The target is a VOC family protein from Cyanophyceae: MAIAAEPFATVIAFYQRFLDQAPNPLTPDRYGEFQLGPMRLGIFRPQPTHASEFSAASSGPLSLCLEVPNLEAAIAQVQAAGGACLPDDIILTSHGREVYAYDPVGNRLILHEGFLS

The starting design is a 93-residue minibinder: SDPRLERAEEIRRAAEAVFARNPGLGSPFEQYLRLSPDGESLTQGFKGKSEAVMREVKRELSRRFGLPFELDELRNKKGRVIAYRVSVTLRRQ

Folding the sequences together gives this model.
């Protein structure tokens, strides 16, 4: 799973802070990966010759949903890392609670807390 | 590679076709994917504001794929229904 990031350093810093995890691998100003549970999240700087193509692709309807043990704590972690996430926007479902979160350049995520203890 | 992602792509195309047949309903096609912490369950969901469209999504996907799709009401903190979700969970083989 990969997302386009411009500026690259800003997005890497957000995920490093939000996940409390250094990127590994990291190619400065080009590519970095983070572990999200059982999956890898890749962050890449789009090449100038492909910038319009990635902009169109990155505006697609897919949101990655991250399981979190405590929704309010995750909201605070997003905010502290420099992202945006509003507790008033929490959505209730039959399976738990969730909320949209945004990194500093506007990539959208879903934070999801299930009812399981 | 994960074969559940190939199945999810087929399901996505079918769901998108139902949305395309209902362009005036003011509900953009949205998909999410959620992987369980142990990696054993992949949940795929589709969100829309029209109950009628989302019931059609559930009906068509259930018919085509033979999987236990669920329809869920998405509520704000005041308990008001603000959207609907059709979802299915795909387990690791």
């Amino acid at each position: 799973m990969a997302i386009a990031a411009e500026p690259f350093a800003t997005v890497i810093a957000f995920y490093q802070r939000f996940l409390d995890q250094a990127p590994n691998p990291l190619t400065p100003d080009r590519y970095g990966e983070f572990q999200l549970g059982p999956m890898r999240l890749g962050i890449f700087r789009p090449q100038p010759t492909h910038a319009s193509e990635f902009s169109a692709a990155s505006s697609g309807p897919l949101s990655l949903c991250l399981e979190v043990p405590n929704l309010e704590a995750a909201i605070a972690q997003v905010q502290a890392a420099g992202g945006a996430c509003l507790p008033d926007d929490i959505i209730l479902t039959s399976h738990g609670r969730e909320v949209y979160a945004y990194d500093p350049v506007g990539n959208r995520l879903i934070l999801h807390e299930g009812f399981l203890s | 590679s994960d074969p559940r992602l190939e199945r999810a792509e087929e399901i996505r195309r079918a769901a998108e076709a139902v949305f395309a047949r209902n362009p005036g309903l003011g509900s953009p096609f949205e998909q999410y994917l959620r992987l369980s912490p142990d990696g054993e369950s992949l949940t795929q969901g589709f969100k829309g504001k029209s109950e009628a469209v989302m019931r059609e999504v559930k009906r068509e996907l259930s018919r085509r794929f033979g999987l236990p799709f669920e329809l869920d009401e998405l509520r704000n903190k005041k308990g008001r229904v603000i959207a609907y979700r059709v979802s299915v969970t795909l387990r690791r083989q």

The binder's first strand pairs with the target's strand at Ser63 and Cys65, while its third strand runs beside target residues Ile91 to His95. All structures and binding effects here are computed predictions, not laboratory measurements. Each variant edits the binder and is compared with the incumbent, the best design so far.

## Variant 1

Problem: What happens to binding with K47W+D72S+N76W?

Solution: Predicted binding drops sharply. Originally, binder Lys47 on the second strand hydrogen-bonds to target Tyr100, and binder Asp72 on the third to target Ser94. Losing these polar links while adding bulky tryptophans may be responsible, but the variant cannot be placed reliably enough to tell.

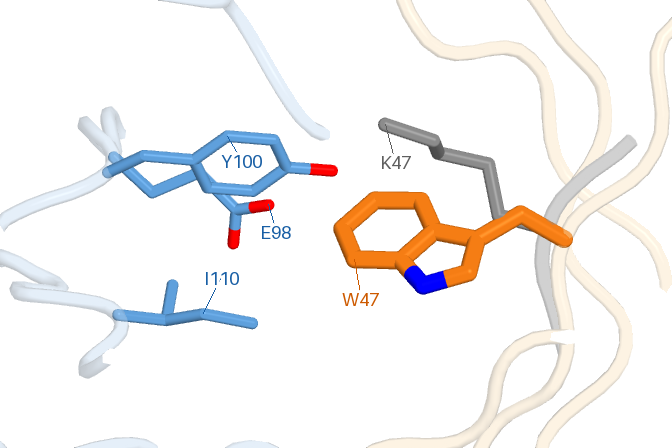
K47W near target Glu98, Tyr100 and Ile110, with the old side chain gray, the new one orange and the target's residues blue. Here and below, any dashes link polar atoms that lie close in one sampled model; the text counts only contacts that most of the models share.

## Variant 2

Problem: Does Q31K+E70S+R75I strengthen the binder's hold?

Solution: Yes, predicted binding improves. On the first strand, binder Lys31 trades glutamine's backbone bond to target Pro61 for a hydrogen bond and packing with target Gly60. Binder Arg12 settles against target Leu62, and binder Lys47 switches from target Tyr100 to a salt bridge with Glu98. These gains may outweigh the bond to target His95 lost through E70S. All three edits carry forward.

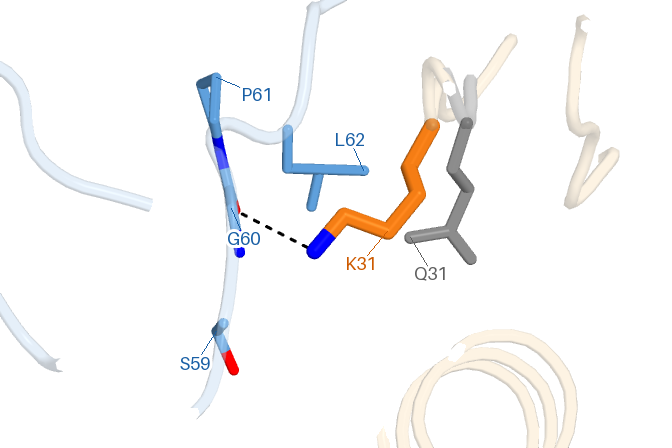
Q31K near target Gly60, Pro61 and Leu62.

## Variant 3

Problem: Is R4M+E16A+K31Q affinity-enhancing, affinity-reducing or affinity-neutral?

Solution: Strongly affinity-reducing, as modelled. Binder Gln31 regains target Pro61 but gives up Gly60, and binder Arg12 leaves target Leu62. Neither new residue in the first helix makes steady target contact, though their share of the loss cannot be separated.

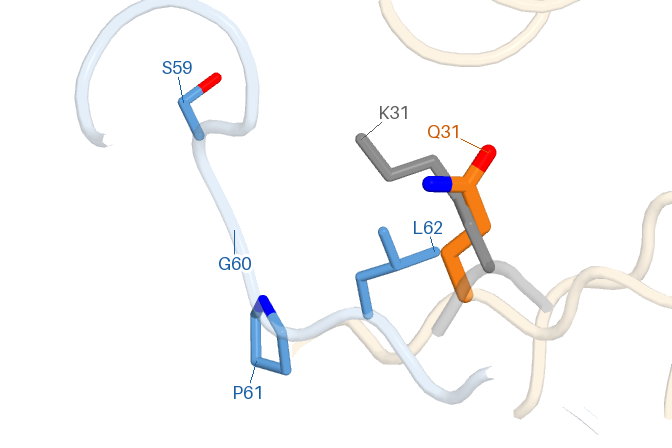
K31Q near target Gly60, Pro61 and Leu62.

## Variant 4

Problem: Does K31Y+M54L+K77E weaken or strengthen the association?

Solution: It is predicted to weaken it greatly. Binder Tyr31 lies against target Pro61 and Leu62, while binder Arg12 loses Leu62. In a binder loop, K77E removes a hydrogen bond to the backbone of target Pro87 and may bring unwelcome negative charge near target Asp88. Binder position 54 stays off the interface.

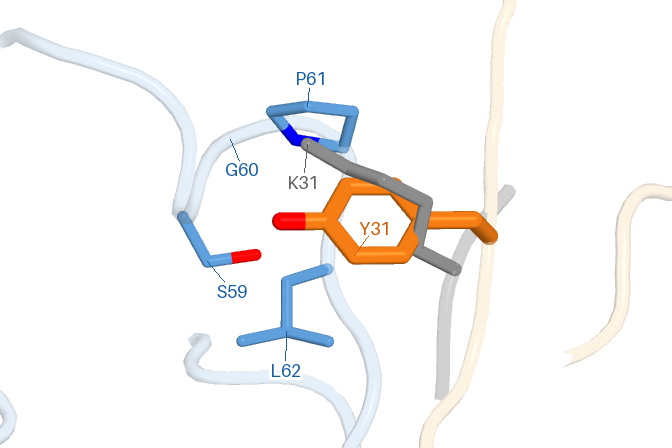
K31Y near target Gly60, Pro61 and Leu62.

## Variant 5

Problem: What happens to binding with R4F+R12I+L74M?

Solution: It likely falls a long way. Binder Ile12 only grazes target Leu62, which the longer arginine reaches, and Phe4 finds no steady partner. On the third strand, binder Met74 keeps target Ile91 but loses leucine's contact with Thr93. Thinner packing at both sites may contribute.

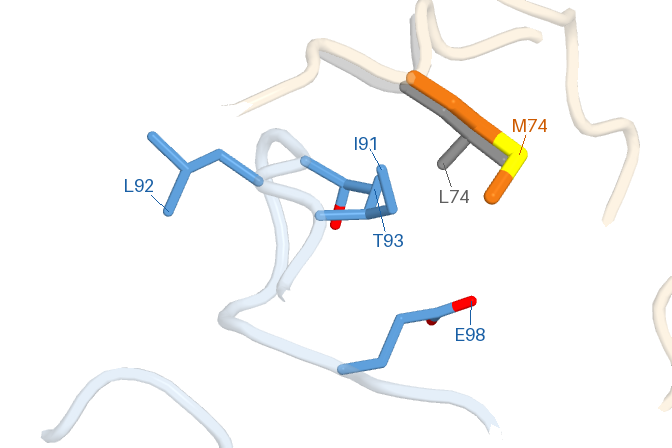
L74M near target Ile91, Thr93 and Glu98.

## Variant 6

Problem: Does R4H+E16R+E73K strengthen the binder's hold?

Solution: No, predicted binding gets weaker. Binder Arg4 and Glu73 only brush the target, and none of the new residues touches it steadily. The contacts leave this result unexplained.

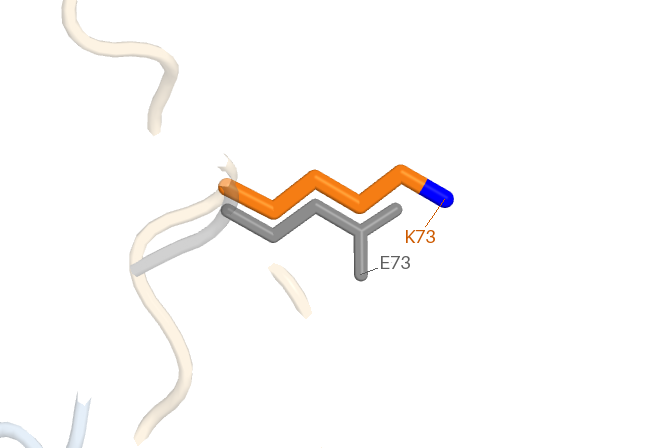
E73K, with no target residue close enough to be drawn.

## Variant 7

Problem: Is E30M+L74I affinity-enhancing, affinity-reducing or affinity-neutral?

Solution: Affinity-reducing, by prediction. On the first strand, binder Glu30 hydrogen-bonds to target Tyr100 and forms a salt bridge with target Arg108. Methionine can do neither and instead rests against target Tyr100 and Ile110. Binder Ile74 loses target Thr93, so either edit could be the costly one.

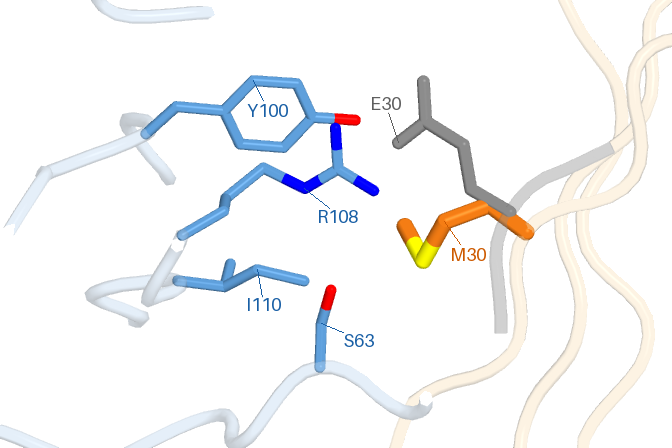
E30M near target Tyr100, Arg108 and Ile110.

## Variant 8

Problem: Does E30L+E73Y+I82P weaken or strengthen the association?

Solution: It weakens the modelled association severely, leaving no dependable arrangement to inspect. Leucine cannot supply binder Glu30's polar bonds. Binder Ile82 has little target contact, but proline lacks a backbone hydrogen-bond donor and might disrupt the fourth strand.

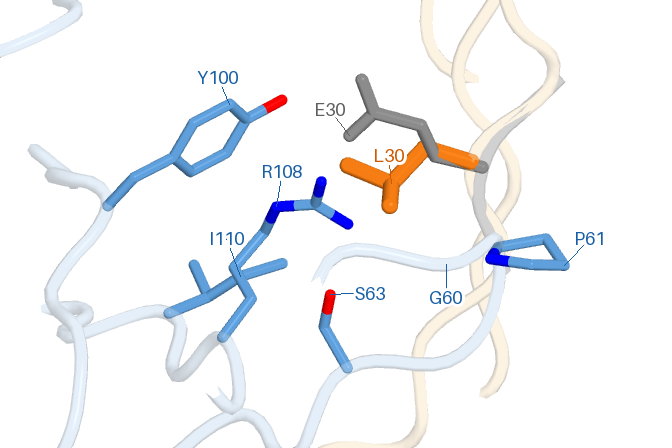
E30L near target Ser63, Tyr100, Arg108 and Ile110.

## Variant 9

Problem: What happens to binding with K31E+L35F+R85A?

Solution: It likely goes up. At the end of the first strand, binder Phe35 keeps leucine's contacts with target Pro38 and Met39, though not Leu36; its ring plausibly suits this nonpolar patch. Binder Glu31 restores the backbone bond to target Pro61, which binder Phe29 now also touches. The gain comes despite R85A removing a salt bridge to target Glu98 and binder Arg12 leaving target Leu62. This variant becomes the incumbent.

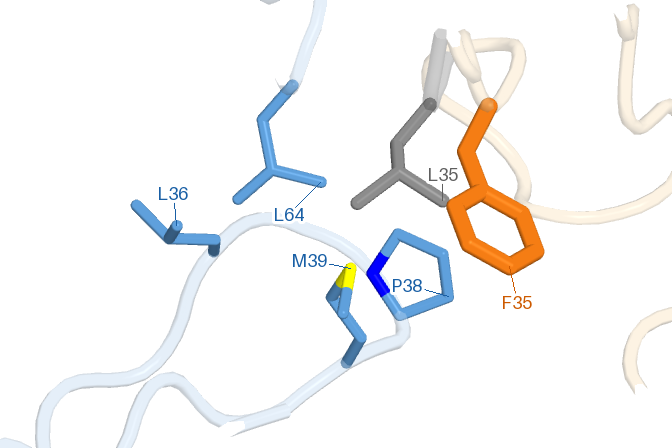
L35F near target Leu36, Pro38, Met39 and Leu64.

## Variant 10

Problem: Does F29M+I75A+K77Q strengthen the binder's hold?

Solution: No, predicted binding stays roughly level, and the incumbent remains. Binder Ala75 retains the bond to target Leu92, which needs only the backbone. Binder Met29 largely loses target Pro61, perhaps offset by binder Gln77's added hydrogen bond to the backbone of target Asp88.

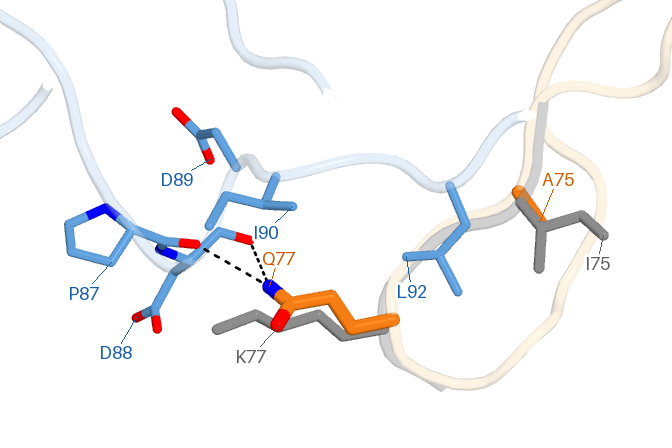
K77Q and I75A near target Pro87, Asp88, Ile90 and Leu92.

## Variant 11

Problem: Is E31K+F35K+L74E affinity-enhancing, affinity-reducing or affinity-neutral?

Solution: Markedly affinity-reducing in the prediction. Binder Lys35 brings charge to the nonpolar patch and loses target Met39, while binder Glu74 sits close to target Glu98, where like charges would repel. Both are likelier culprits than binder Lys31, which featured in an earlier improvement.

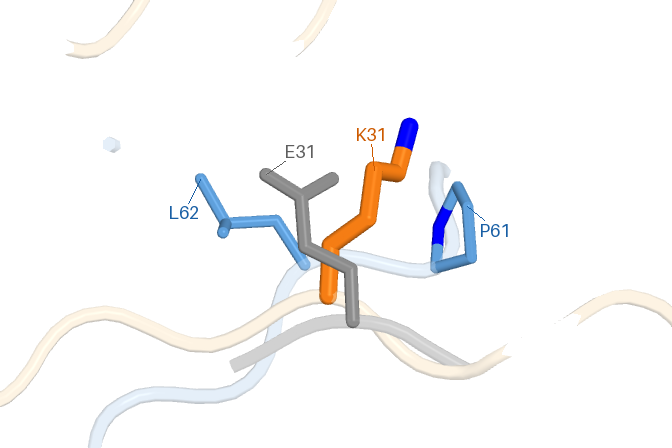
E31K near target Pro61 and Leu62.

## Variant 12

Problem: Does R12L+K47R weaken or strengthen the association?

Solution: It is expected to weaken it substantially. Binder Arg47 keeps the salt bridge to target Glu98 and adds a hydrogen bond to Tyr100. Binder Leu12 loses an already faint contact with target Leu62, and binder Phe29 leaves target Pro61. These small shifts hardly explain so large a drop.

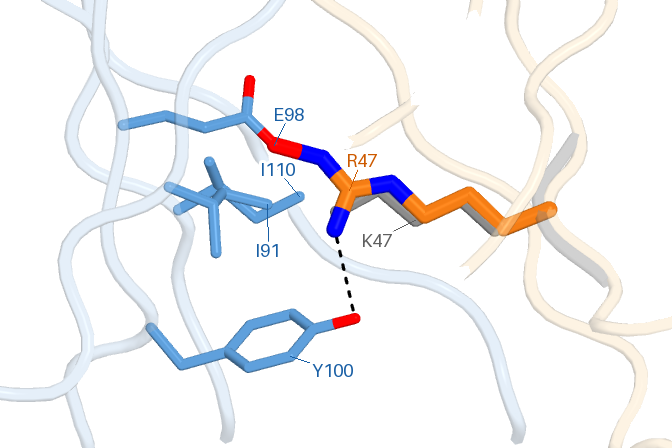
K47R near target Glu98, Tyr100 and Ile110.

## Variant 13

Problem: What happens to binding with E31I+S36Y?

Solution: It likely rises. Binder Ile31, a branched residue suited to strands, keeps the contacts with target Leu62 and Ser63 while dropping Pro61. In the loop after that strand, binder Tyr36 reaches target Glu67, whereas serine only skims Pro38. The first helix also engages, with binder Arg4 and Leu5 on target Pro38 and binder Arg12 on target Leu62. This broader packing may explain the gain, and both edits are kept.

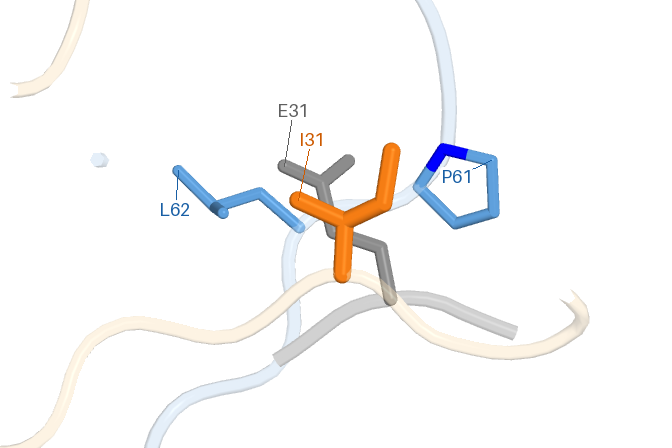
E31I near target Pro61 and Leu62.

## Variant 14

Problem: Does E30V+P37K+I75Y strengthen the binder's hold?

Solution: No, predicted binding is about unchanged, so the incumbent stands. Binder Val30 merely leans on target Arg108, giving up glutamate's polar bonds, and P37K loses contact with target Glu67. Compensation may come from binder Tyr75 packing against target Leu92 and binder Lys47 bonding to target Tyr100.

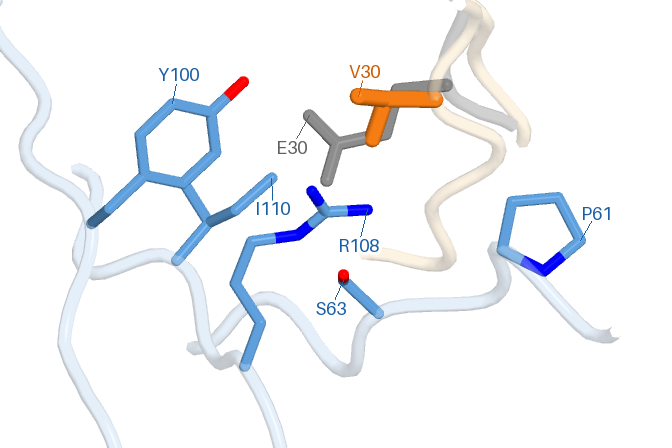
E30V near target Ser63, Tyr100, Arg108 and Ile110.

## Variant 15

Problem: Is L5Y+P37K+I75Y affinity-enhancing, affinity-reducing or affinity-neutral?

Solution: Affinity-reducing, as computed. Binder Tyr5 keeps leucine's contacts and adds a hydrogen bond to the backbone of target Met39, but binder Phe35 loses target Pro38. The other two edits also appear in the previous, neutral variant, which suggests, without isolating it, that tyrosine crowds this patch.

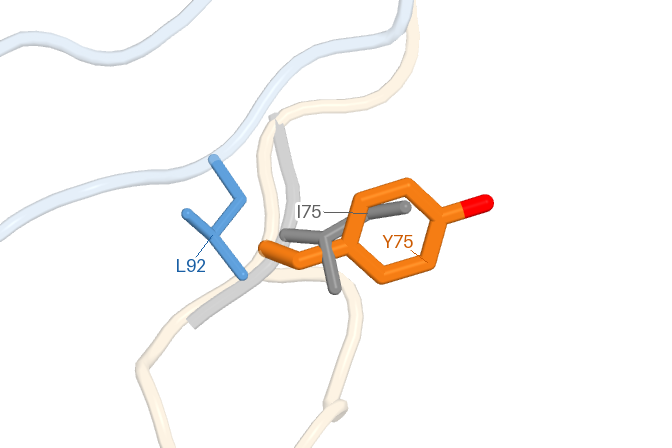
I75Y near target Leu92.

## Variant 16

Problem: Does I31Q+F35L+S70E weaken or strengthen the association?

Solution: It does neither in the prediction, and the edits are not kept. Binder Gln31 preserves isoleucine's contacts, and binder Leu35 keeps all of phenylalanine's except target Pro38. Binder Glu70 restores the hydrogen bond to target His95, possibly balancing that loss.

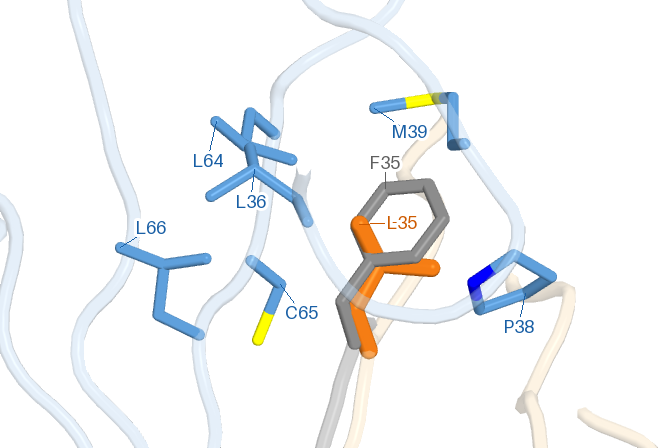
F35L near target Leu36, Pro38, Met39 and Leu64.

## The final design

The best design overall is variant 13, which carries Q31I+L35F+S36Y+E70S+R75I+R85A. It has a confidently modelled interface and is predicted to bind far better than the start.

Its sequence is: SDPRLERAEEIRRAAEAVFARNPGLGSPFEIYLRFYPDGESLTQGFKGKSEAVMREVKRELSRRFGLPFSLDELINKKGRVIAYAVSVTLRRQ

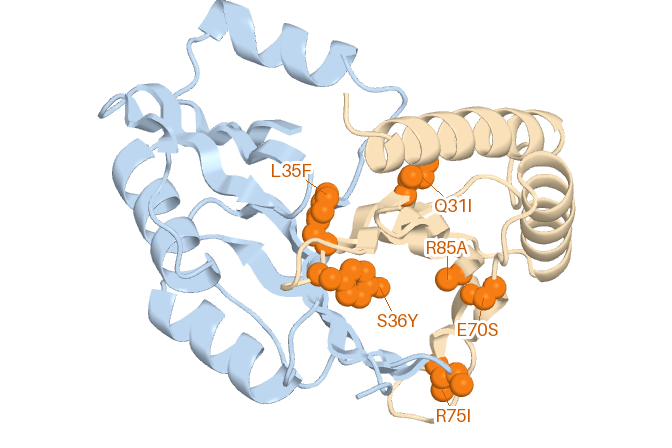
The whole final complex, with the target pale blue, the binder pale orange and side chains that differ from the start as orange spheres.

## What this target wants

The predictions favor backbone pairing from binder positions 31, 33 and 35 to target Ser63, Cys65 and Glu67, and from binder 75 to target Leu92. Positions 31 and 75 accept varied side chains. The nonpolar patch at target Leu36, Pro38, Met39 and Leu64 suits phenylalanine or leucine at binder 35, with binder Leu5 alongside. Binder Tyr36 and Pro37 cover target Glu67.

On the polar side, the favored design pairs binder Lys47 with target Glu98, binder Asp72 with target Ser94 and His95, and binder Glu30 with target Tyr100 and Arg108, although valine at 30 is tolerated in one combination.

Binder Arg4, Arg12, Lys47 and Leu74, the last resting on target Ile91, look worth keeping, since every variant replacing one fares worse. The predictions also discourage lysine at binder 35, negative charge at 74 and proline in the fourth strand. Because edits always come in groups, each of these preferences is an inference.